# Designing a minibinder against a papain-like cysteine peptidase from Bacilli

Target sequence: MNKYKNVISLGFFCSTALELKKIGLRDSSGPFDWIISDFKGIIDCIDNGFEDILKYGNMSQYKETPNYYVDTIYNFHFYHDFSRYDALSDQLPNVKDKYVRRIKRFYEKIKEPTLFIRYIKNQEEIIYIENNYEGIMSIIKKYNESNDLILISNDNIISNSLHTFRVQKDEGDSVARNFLDKNIELKNFLCSDIYDKDKRSANLQVNDKNKQFQSYLGKFFSKIKRKLKSPYVHNSTWKETM

Starting minibinder: MAYRPTREERIILAAAARFLRDYFERHGDNFDLDDLKNLVWQAVVDVFFIDYSDEFRQILERTIRDAFEDYRRRRRR

Predicted starting complex, target first:
């Protein structure tokens, strides 16, 4: 009936997954949604069944940044999952359990027709894809012949052989974080009948509940702010004018 | 060295934990934990306009995780 049962982010960063959520295409966190990744690492990881992911001996602290770890097998940057206040060995089992659940769900989903989306990180990555396209697609289609891949790229990334949905990066940034606002053809494609309307509607209802949650939380915090009687908020605003 | 939250930061952390406990009891825990962390962080930034630190954010995210896991443990008994 619909062309795809699932639409899944392959990175390179969290905005890819967040944009899919915004339009009702994402119902849960995937294993690549909250990391920084290289596409080769993504493809190798999928092909290897996520073997050795989040193994203590393969985790390295990034540039001595306390809460930032890299999986050295796939070069995945975990900047969001770890606390600086706990030893890696103490928190890793819980983080790994979270990813095990995401990985199980990921492999269940990709056995059905799935559209994969990658925001291209840089020129080296598009060259990697050009040179390895048949191998990449063979890995993706191994799980279902109807699996497809689309690519999003900044305007300055050049390819003669690959189609990408081109986006203009945000002012003062290296990426377009709200990229669906930057490419109407991509937005129209993703909002079309490629995906089940009932599933999209259910996902959008969850988004509405999240907005209600933030409203309740905001009202609660506003009561707390009044009790604090401090305008130290202006320090943040002041920094913005610098 | 161990980070020590300021008085205001401790009040915000306690408020978040209390809100989440009450919210989960009334409405359940139908969240993805990483989405929840982002939702709460954004609310803190939007309301307080605090010149926040990475250290404070990390403690807040731990507080959120603990409230989430505490609720799930209680529910399973």
């Amino acid at each position: 009936m619909n062309k795809y049962k699932n639409v899944i982010s392959l990175g390179f960063f969290c905005s890819t997954a967040l944009e899919l959520k915004k339009i009702g295409l994402r119902d849960s966190s995937g294993p690549f949604d909250w990391i920084i990744s290289d596409f080769k690492g993504i493809i190798d990881c999928i092909d290897n069944g996520f073997e050795d992911i989040l193994k203590y001996g393969n985790m390295s602290q990034y540039k001595e940044t306390p809460n930032y770890y890299v999986d050295t097998i796939y070069n995945f940057h975990f900047y969001h999952d770890f606390s600086r206040y706990d030893a890696l060995s103490d928190q890793l089992p819980n983080v790994k359990d979270k990813y095990v659940r995401r990985i199980k769900r990921f492999y269940e989903k990709i056995k059905e027709p799935t559209l994969f989306i990658r925001y291209i990180k840089n020129q080296e990555e598009i060259i990697y894809i050009e040179n390895n396209y048949e191998g990449i697609m063979s890995i993706i289609k191994k799980y279902n012949e109807s699996n497809d891949l689309i690519l999003i790229s900044n305007d300055n990334i050049i390819s003669n052989s690959l189609h990408t949905f081109r986006v203009q990066k945000d002012e003062g940034d290296s990426v377009a974080r709200n990229f669906l606002d930057k490419n109407i053809e991509l937005k129209n494609f993703l909002c079309s009948d490629i995906y089940d309307k009932d599933k999209r509607s259910a996902n959008l209802q969850v988004n509405d509940k999240n907005k209600q949650f933030q409203s309740y939380l905001g009202k609660f915090f506003s009561k707390i702010k009044r009790k604090l009687k401090s305008p130290y908020v202006h320090n943040s605003t002041w920094k913005e004018t610098m | 060295m161990a980070y020590r939250p300021t008085r205001e930061e401790r009040i915000i952390l306690a408020a978040a934990a209390r809100f989440l406990r009450d919210y989960f009891e009334r409405h359940g825990d139908n969240f993805d934990l990483d989405d929840l962390k982002n939702l709460v962080w954004q609310a803190v930034v939007d309301v307080f306009f605090i010149d926040y630190s990475d250290e404070f954010r990390q403690i807040l995210e731990r507080t959120i995780r603990d409230a989430f896991e505490d609720y799930r443990r209680r529910r399973r008994r």

All structures here are modeled, so every effect on binding is a prediction, not a measurement.

## Step 1: E8L

What does E8L do in the binder's first helix?

Prediction: Binding is improved, and this becomes the running best. E8 packs against target L228, whereas leucine only grazes L228 and T237. Removing a charge beside a nonpolar residue may help, but the contacts offer no clear explanation.

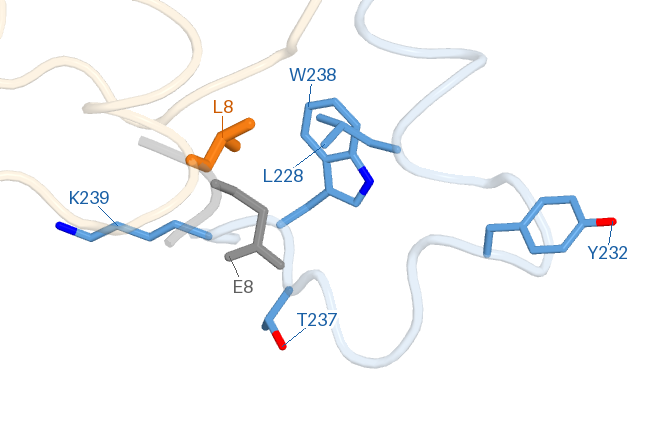
E8L near target L228 and T237, with the old side chain gray, the new one orange and target residues blue. Throughout, dashed lines are the polar contacts of just the one model drawn; the discussion ignores those that don't recur across predictions.

## Step 2: F19K

How does F19K, also in helix 1, fare?

Prediction: Affinity decreases sharply, and no reliable complex emerges. F19 lies against target F213, Y216, L217 and F220. Lysine probably costs this aromatic packing and brings charge into a hydrophobic patch.

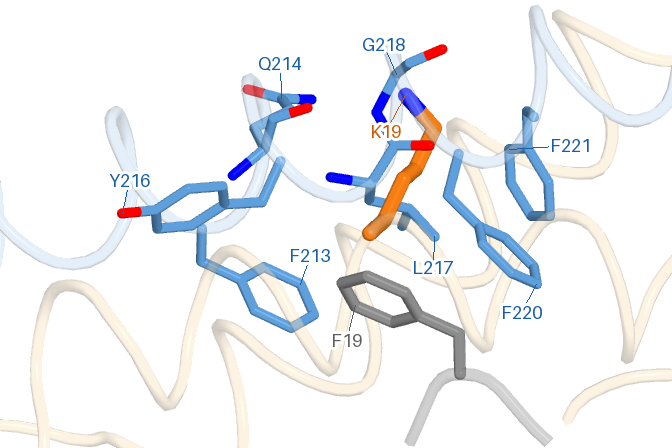
F19K laid onto the earlier pose, with target F213, Y216, L217 and F220.

## Step 3: Y3K, D34T, V44A

What follows from Y3K in the opening loop, with D34T and V44A in helix 2?

Prediction: Binding is essentially unchanged, so the running best stands. Position 3 leaves target Y85, position 34 gives up its bonds to target S29, W34 and R102, and A44 hardly reaches target F221. The binder shifts and its F31 meets target K209, which may compensate.

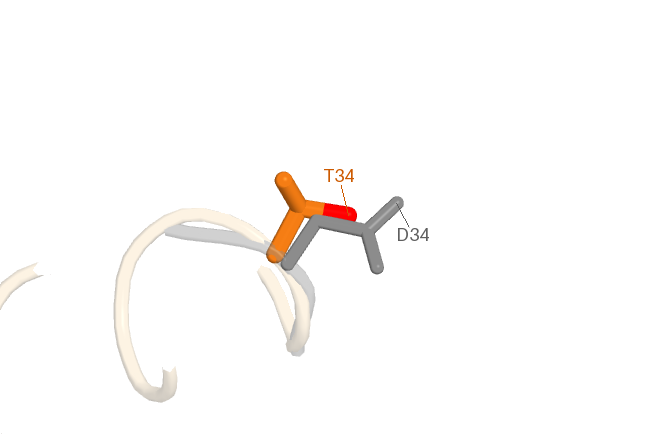
D34T, with the old binder laid onto the new pose.

## Step 4: D35S, F48K, R62K

What about D35S and F48K in helix 2, plus R62K in helix 3?

Prediction: A large loss results, with the binder's placement uncertain. In the running best, D35 forms salt bridges with target K21 and R26, F48 rests on target F221 and K225, and R62 pairs with target D86. Losing the acid or the ring could be responsible.

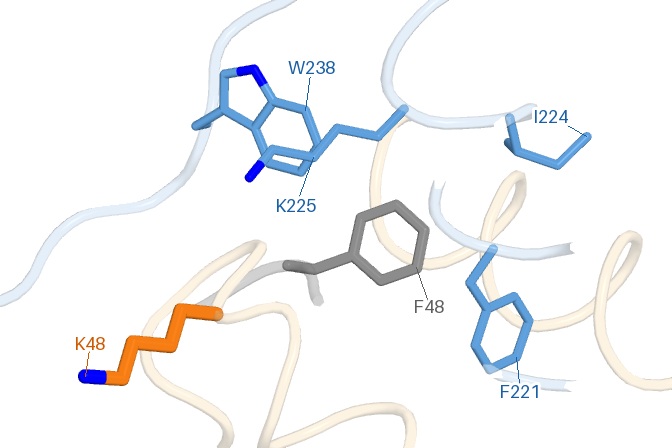
F48K laid onto the earlier pose, with target F221, I224 and K225.

## Step 5: F19H, F48W

How do different rings, F19H and F48W, compare?

Prediction: This is a much poorer binder, lacking a dependable pose. Histidine may be too polar for the patch around target F213, and tryptophan too bulky beside target F221. The step cannot separate these possibilities.

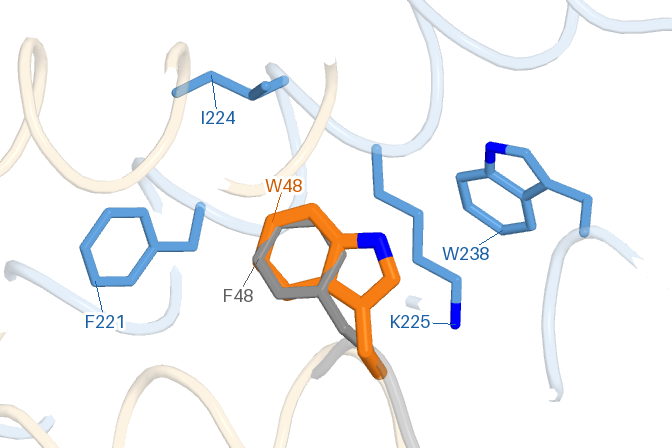
F48W with target F221, I224 and K225.

## Step 6: D32E, L36M, A43V

What comes of D32E, in the loop before helix 2, with L36M and A43V?

Prediction: Affinity stays about level, and the mutations are set aside. E32 preserves hydrogen bonding to target S29, M36 still covers target F213, and V43 adds target Q214 to alanine's partners, L217 and F221. These conservative swaps seem to do the same jobs.

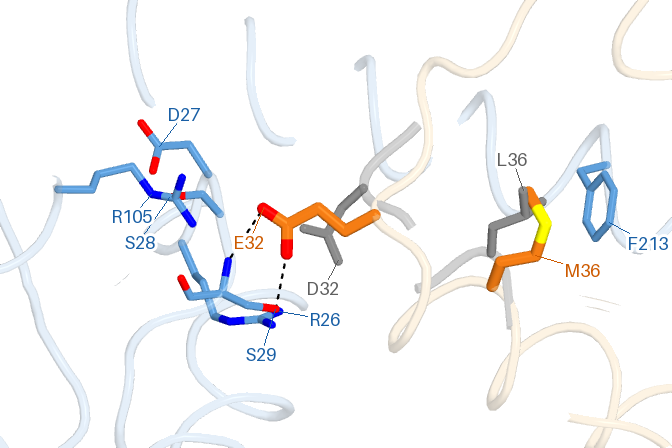
D32E and L36M with target S28, S29 and F213.

## Step 7: M1G, D34E, R62E

What happens with M1G at the N-terminus, D34E and R62E?

Prediction: Affinity increases, and all three are carried forward. R62 pairs with target D86; E62 instead forms a salt bridge with target R84, hydrogen-bonds to N67 and packs along S83, R84 and Y85. That closer fit is a plausible source of the gain, though not isolated. E34 stays against target W34 but loses the salt bridge to R102, and G1 drops a faint contact with target Y85.

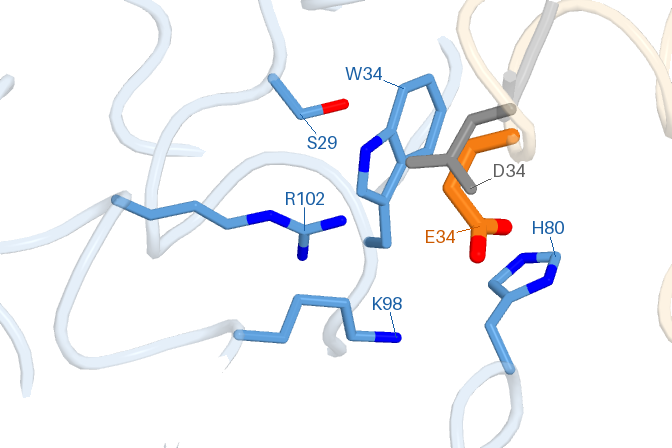
D34E with target W34, H80 and R102.

## Step 8: D35E, N38E, A43E

How does helix 2 respond to D35E, N38E and A43E?

Prediction: The trio brings a gain and joins the running best. E35 retains the salt bridges to target K21 and R26 while reaching L18, W34 and N210. Position 38 moves from target L18 to C14, W34 and H80, hydrogen-bonding to Y79 and H80. E43 keeps its packing and adds a hydrogen bond to target Q214. Glutamate's length probably allows both packing and polar bonding.

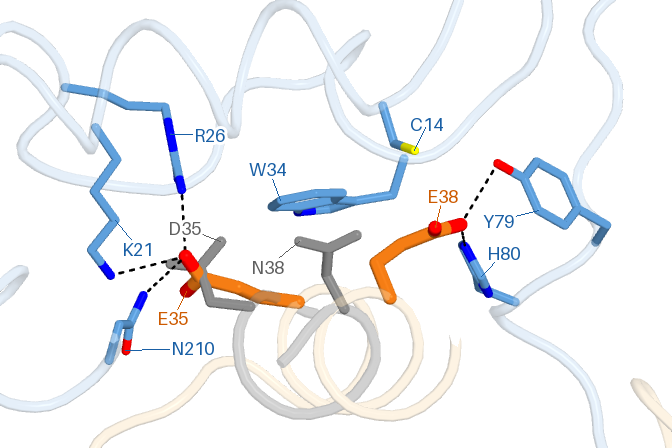
D35E and N38E with target K21, R26, W34, Y79 and H80.

## Step 9: D32T, F48L, E62N

What is the effect of combining D32T, F48L and E62N?

Prediction: Binding is greatly reduced, and the model settles on no convincing arrangement. The mutations remove an acid bonded to target S29, the ring on target F221 and an acid beside target R84. Any of these could matter.

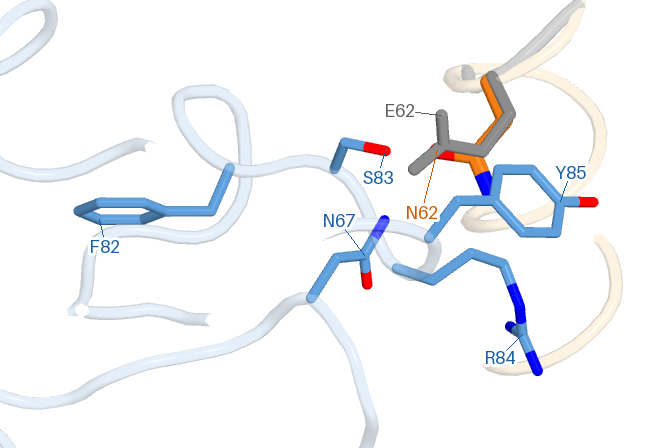
E62N laid onto the earlier pose, with target S83, R84 and Y85.

## Step 10: A15L, E35F, L39I

What if A15L in helix 1 accompanies E35F and L39I?

Prediction: Affinity decreases steeply, leaving the pose in doubt. Phenylalanine cannot replace E35's salt bridges to target K21 and R26. Leucine might also crowd A15's place against target F220, F221 and I224, while isoleucine could fit differently against target F213.

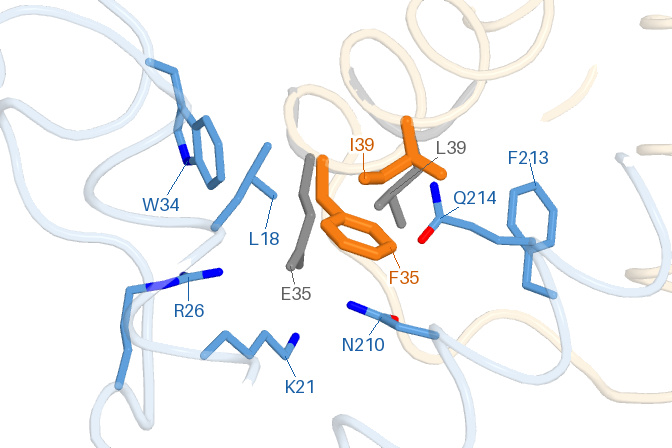
E35F and L39I laid onto the earlier pose, with target K21, R26 and F213.

## Step 11: E35H, V44K

Where do E35H and V44K lead?

Prediction: The loss is large, and no trustworthy pose is found. Histidine removes the negative charge facing target K21 and R26, and lysine puts a charge where valine meets target F221. Both are plausible mismatches.

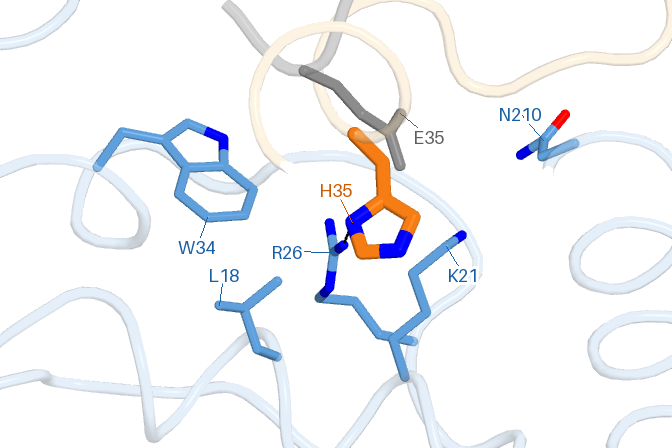
E35H with target K21, R26 and W34.

## Step 12: E61F, E62D

What do E61F and E62D do in helix 3?

Prediction: This is a better binder, and the new running best. Position 61 trades a hydrogen bond to target H80 for packing on Y79 and H80, whose rings likely suit phenylalanine. D62 leaves target S83 but bonds to N67 and forms a salt bridge with R84. Nearby, binder R57 and Q58 gain contacts with target Y79 and Y68, respectively.

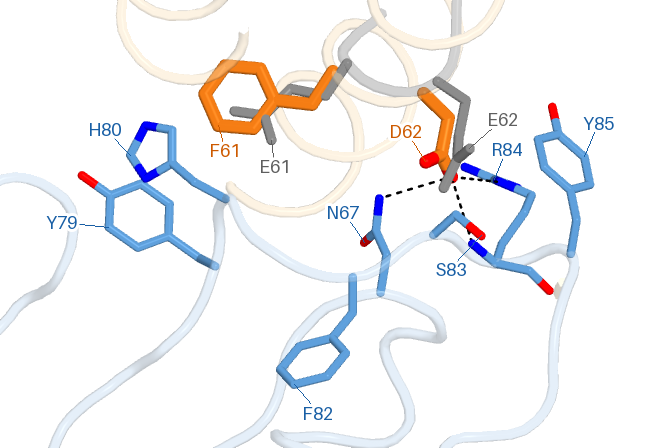
E61F and E62D with target N67, Y79, H80 and R84.

## Step 13: H27Y, D32E, V44A

How does H27Y in helix 1 fare alongside D32E and V44A?

Prediction: Binding is improved, and all three are kept. Y27 packs against target Y216, which histidine only brushes. E32 holds target S29 and adds a salt bridge to R102, while A44 still meets target F221. D32E and V44A each appear earlier in neutral combinations, which hints at a role for Y27 without proving it.

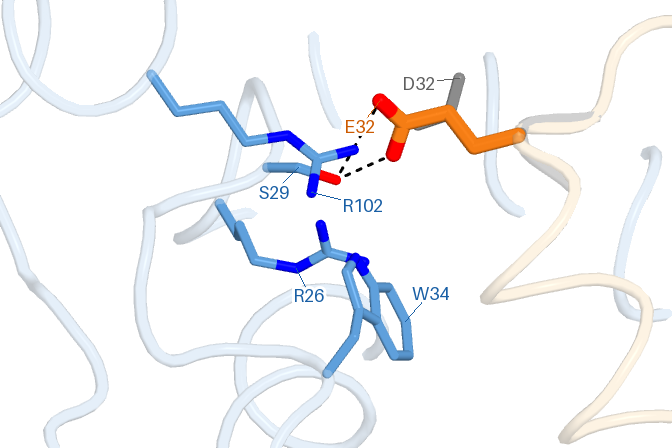
D32E with target S29 and R102.

## Step 14: N30D, K37Q, D62E

What results from the loop mutation N30D with K37Q and D62E?

Prediction: Affinity holds roughly steady, and the running best remains. D30 loosens contact with target K209, and Q37 stays on target H80 but loses lysine's hydrogen bond to its backbone. E62 spreads across target S83, R84 and Y85, yet loses the R84 salt bridge. These exchanges may cancel.

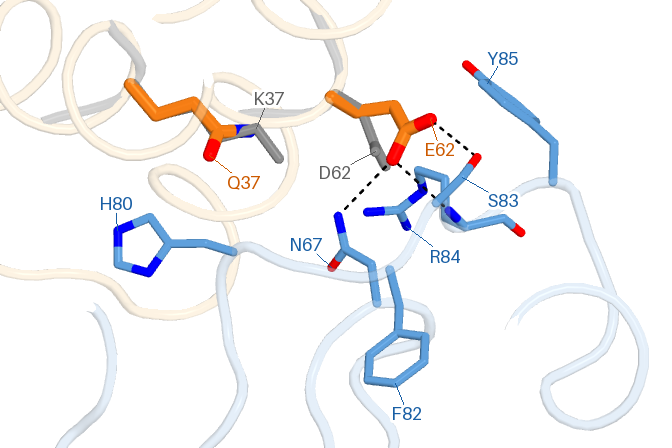
K37Q and D62E with target N67, H80, S83 and R84.

## Step 15: L39Q, D62E

What about pairing L39Q with D62E?

Prediction: Binding is effectively unchanged, and neither is kept. Like leucine, Q39 packs against target F213 and Q214, suggesting that this position tolerates some polarity. E62 again exchanges the salt bridge with target R84 for wider contact.

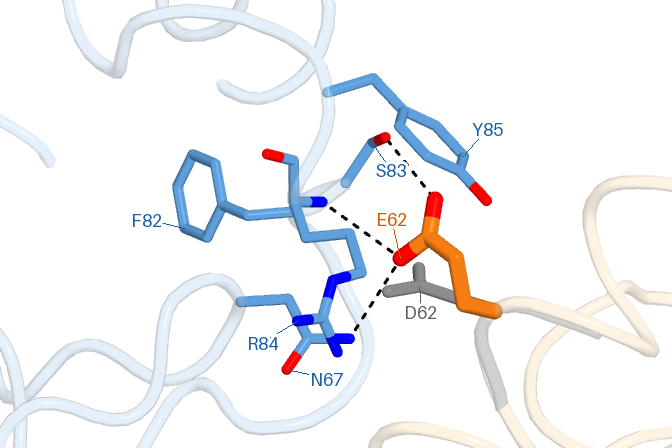
D62E with target N67, S83, R84 and Y85.

## Step 16: L39Q, D62E, Y71F

What happens when Y71F in helix 3 joins L39Q and D62E?

Prediction: There is no clear gain or loss, so the running best stays. Neither ring at position 71 touches the target consistently, which probably makes the hydroxyl dispensable. Q39 keeps target F213 but leaves Q214, and E62 behaves as before.

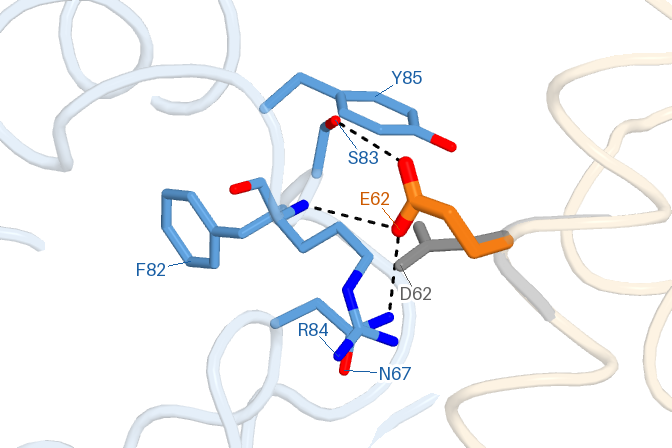
D62E with target N67, S83, R84 and Y85.

## Step 17: A16Y, Y27V, E38H

How do A16Y and Y27V in helix 1 combine with E38H?

Prediction: Binding is strongly reduced. Y16 adds target L217 to alanine's contact with F221, but V27 loses target Y216, and H38 abandons target C14, W34 and H80 for L18. Binder E35 also loses its salt bridge to target R26. These losses, perhaps with crowding by Y16, appear to outweigh the added packing.

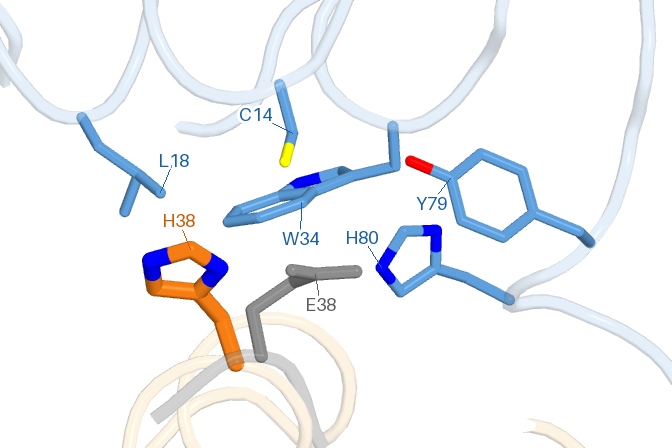
E38H with target C14, L18, W34 and H80.

## The overall best design

The design from step 13 is the best overall, a far better predicted binder than the start, with a confidently modeled interface. It carries M1G, E8L, H27Y, D32E, D34E, D35E, N38E, A43E, V44A, E61F and R62D.

Final sequence: GAYRPTRLERIILAAAARFLRDYFERYGDNFELEELKELVWQEAVDVFFIDYSDEFRQILFDTIRDAFEDYRRRRRR

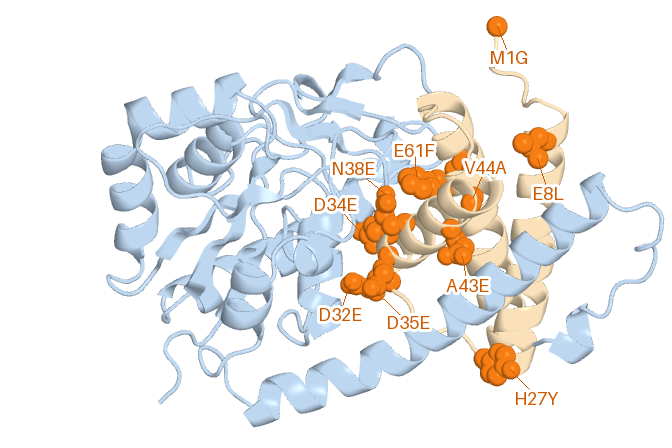
The final complex, with the target pale blue, the binder pale orange and side chains that differ from the start as orange spheres.

## What does this target want from a binder?

The predictions favor hydrophobic cover for the target helix bearing F213, Y216, L217, F220 and F221. Binder F19, Y23, Y27 and F48 supply rings, supported by L20, F31, L36 and V40, with alanine at 15 and 16 and alanine or valine at 44.

They also favor acids facing the target's basic residues: binder E35 at K21 and R26, E32 and E34 near R102, and aspartate or glutamate at 62 beside R84. Binder E38 and F61 engage target H80 through hydrogen bonding and aromatic packing, respectively.

The predictions argue against lysine at binder position 19, the only large loss traced to a single mutation. Replacing F48, removing the acid at 35, enlarging 15 or 16, and placing lysine at 44 also look risky, although each occurs only alongside other mutations.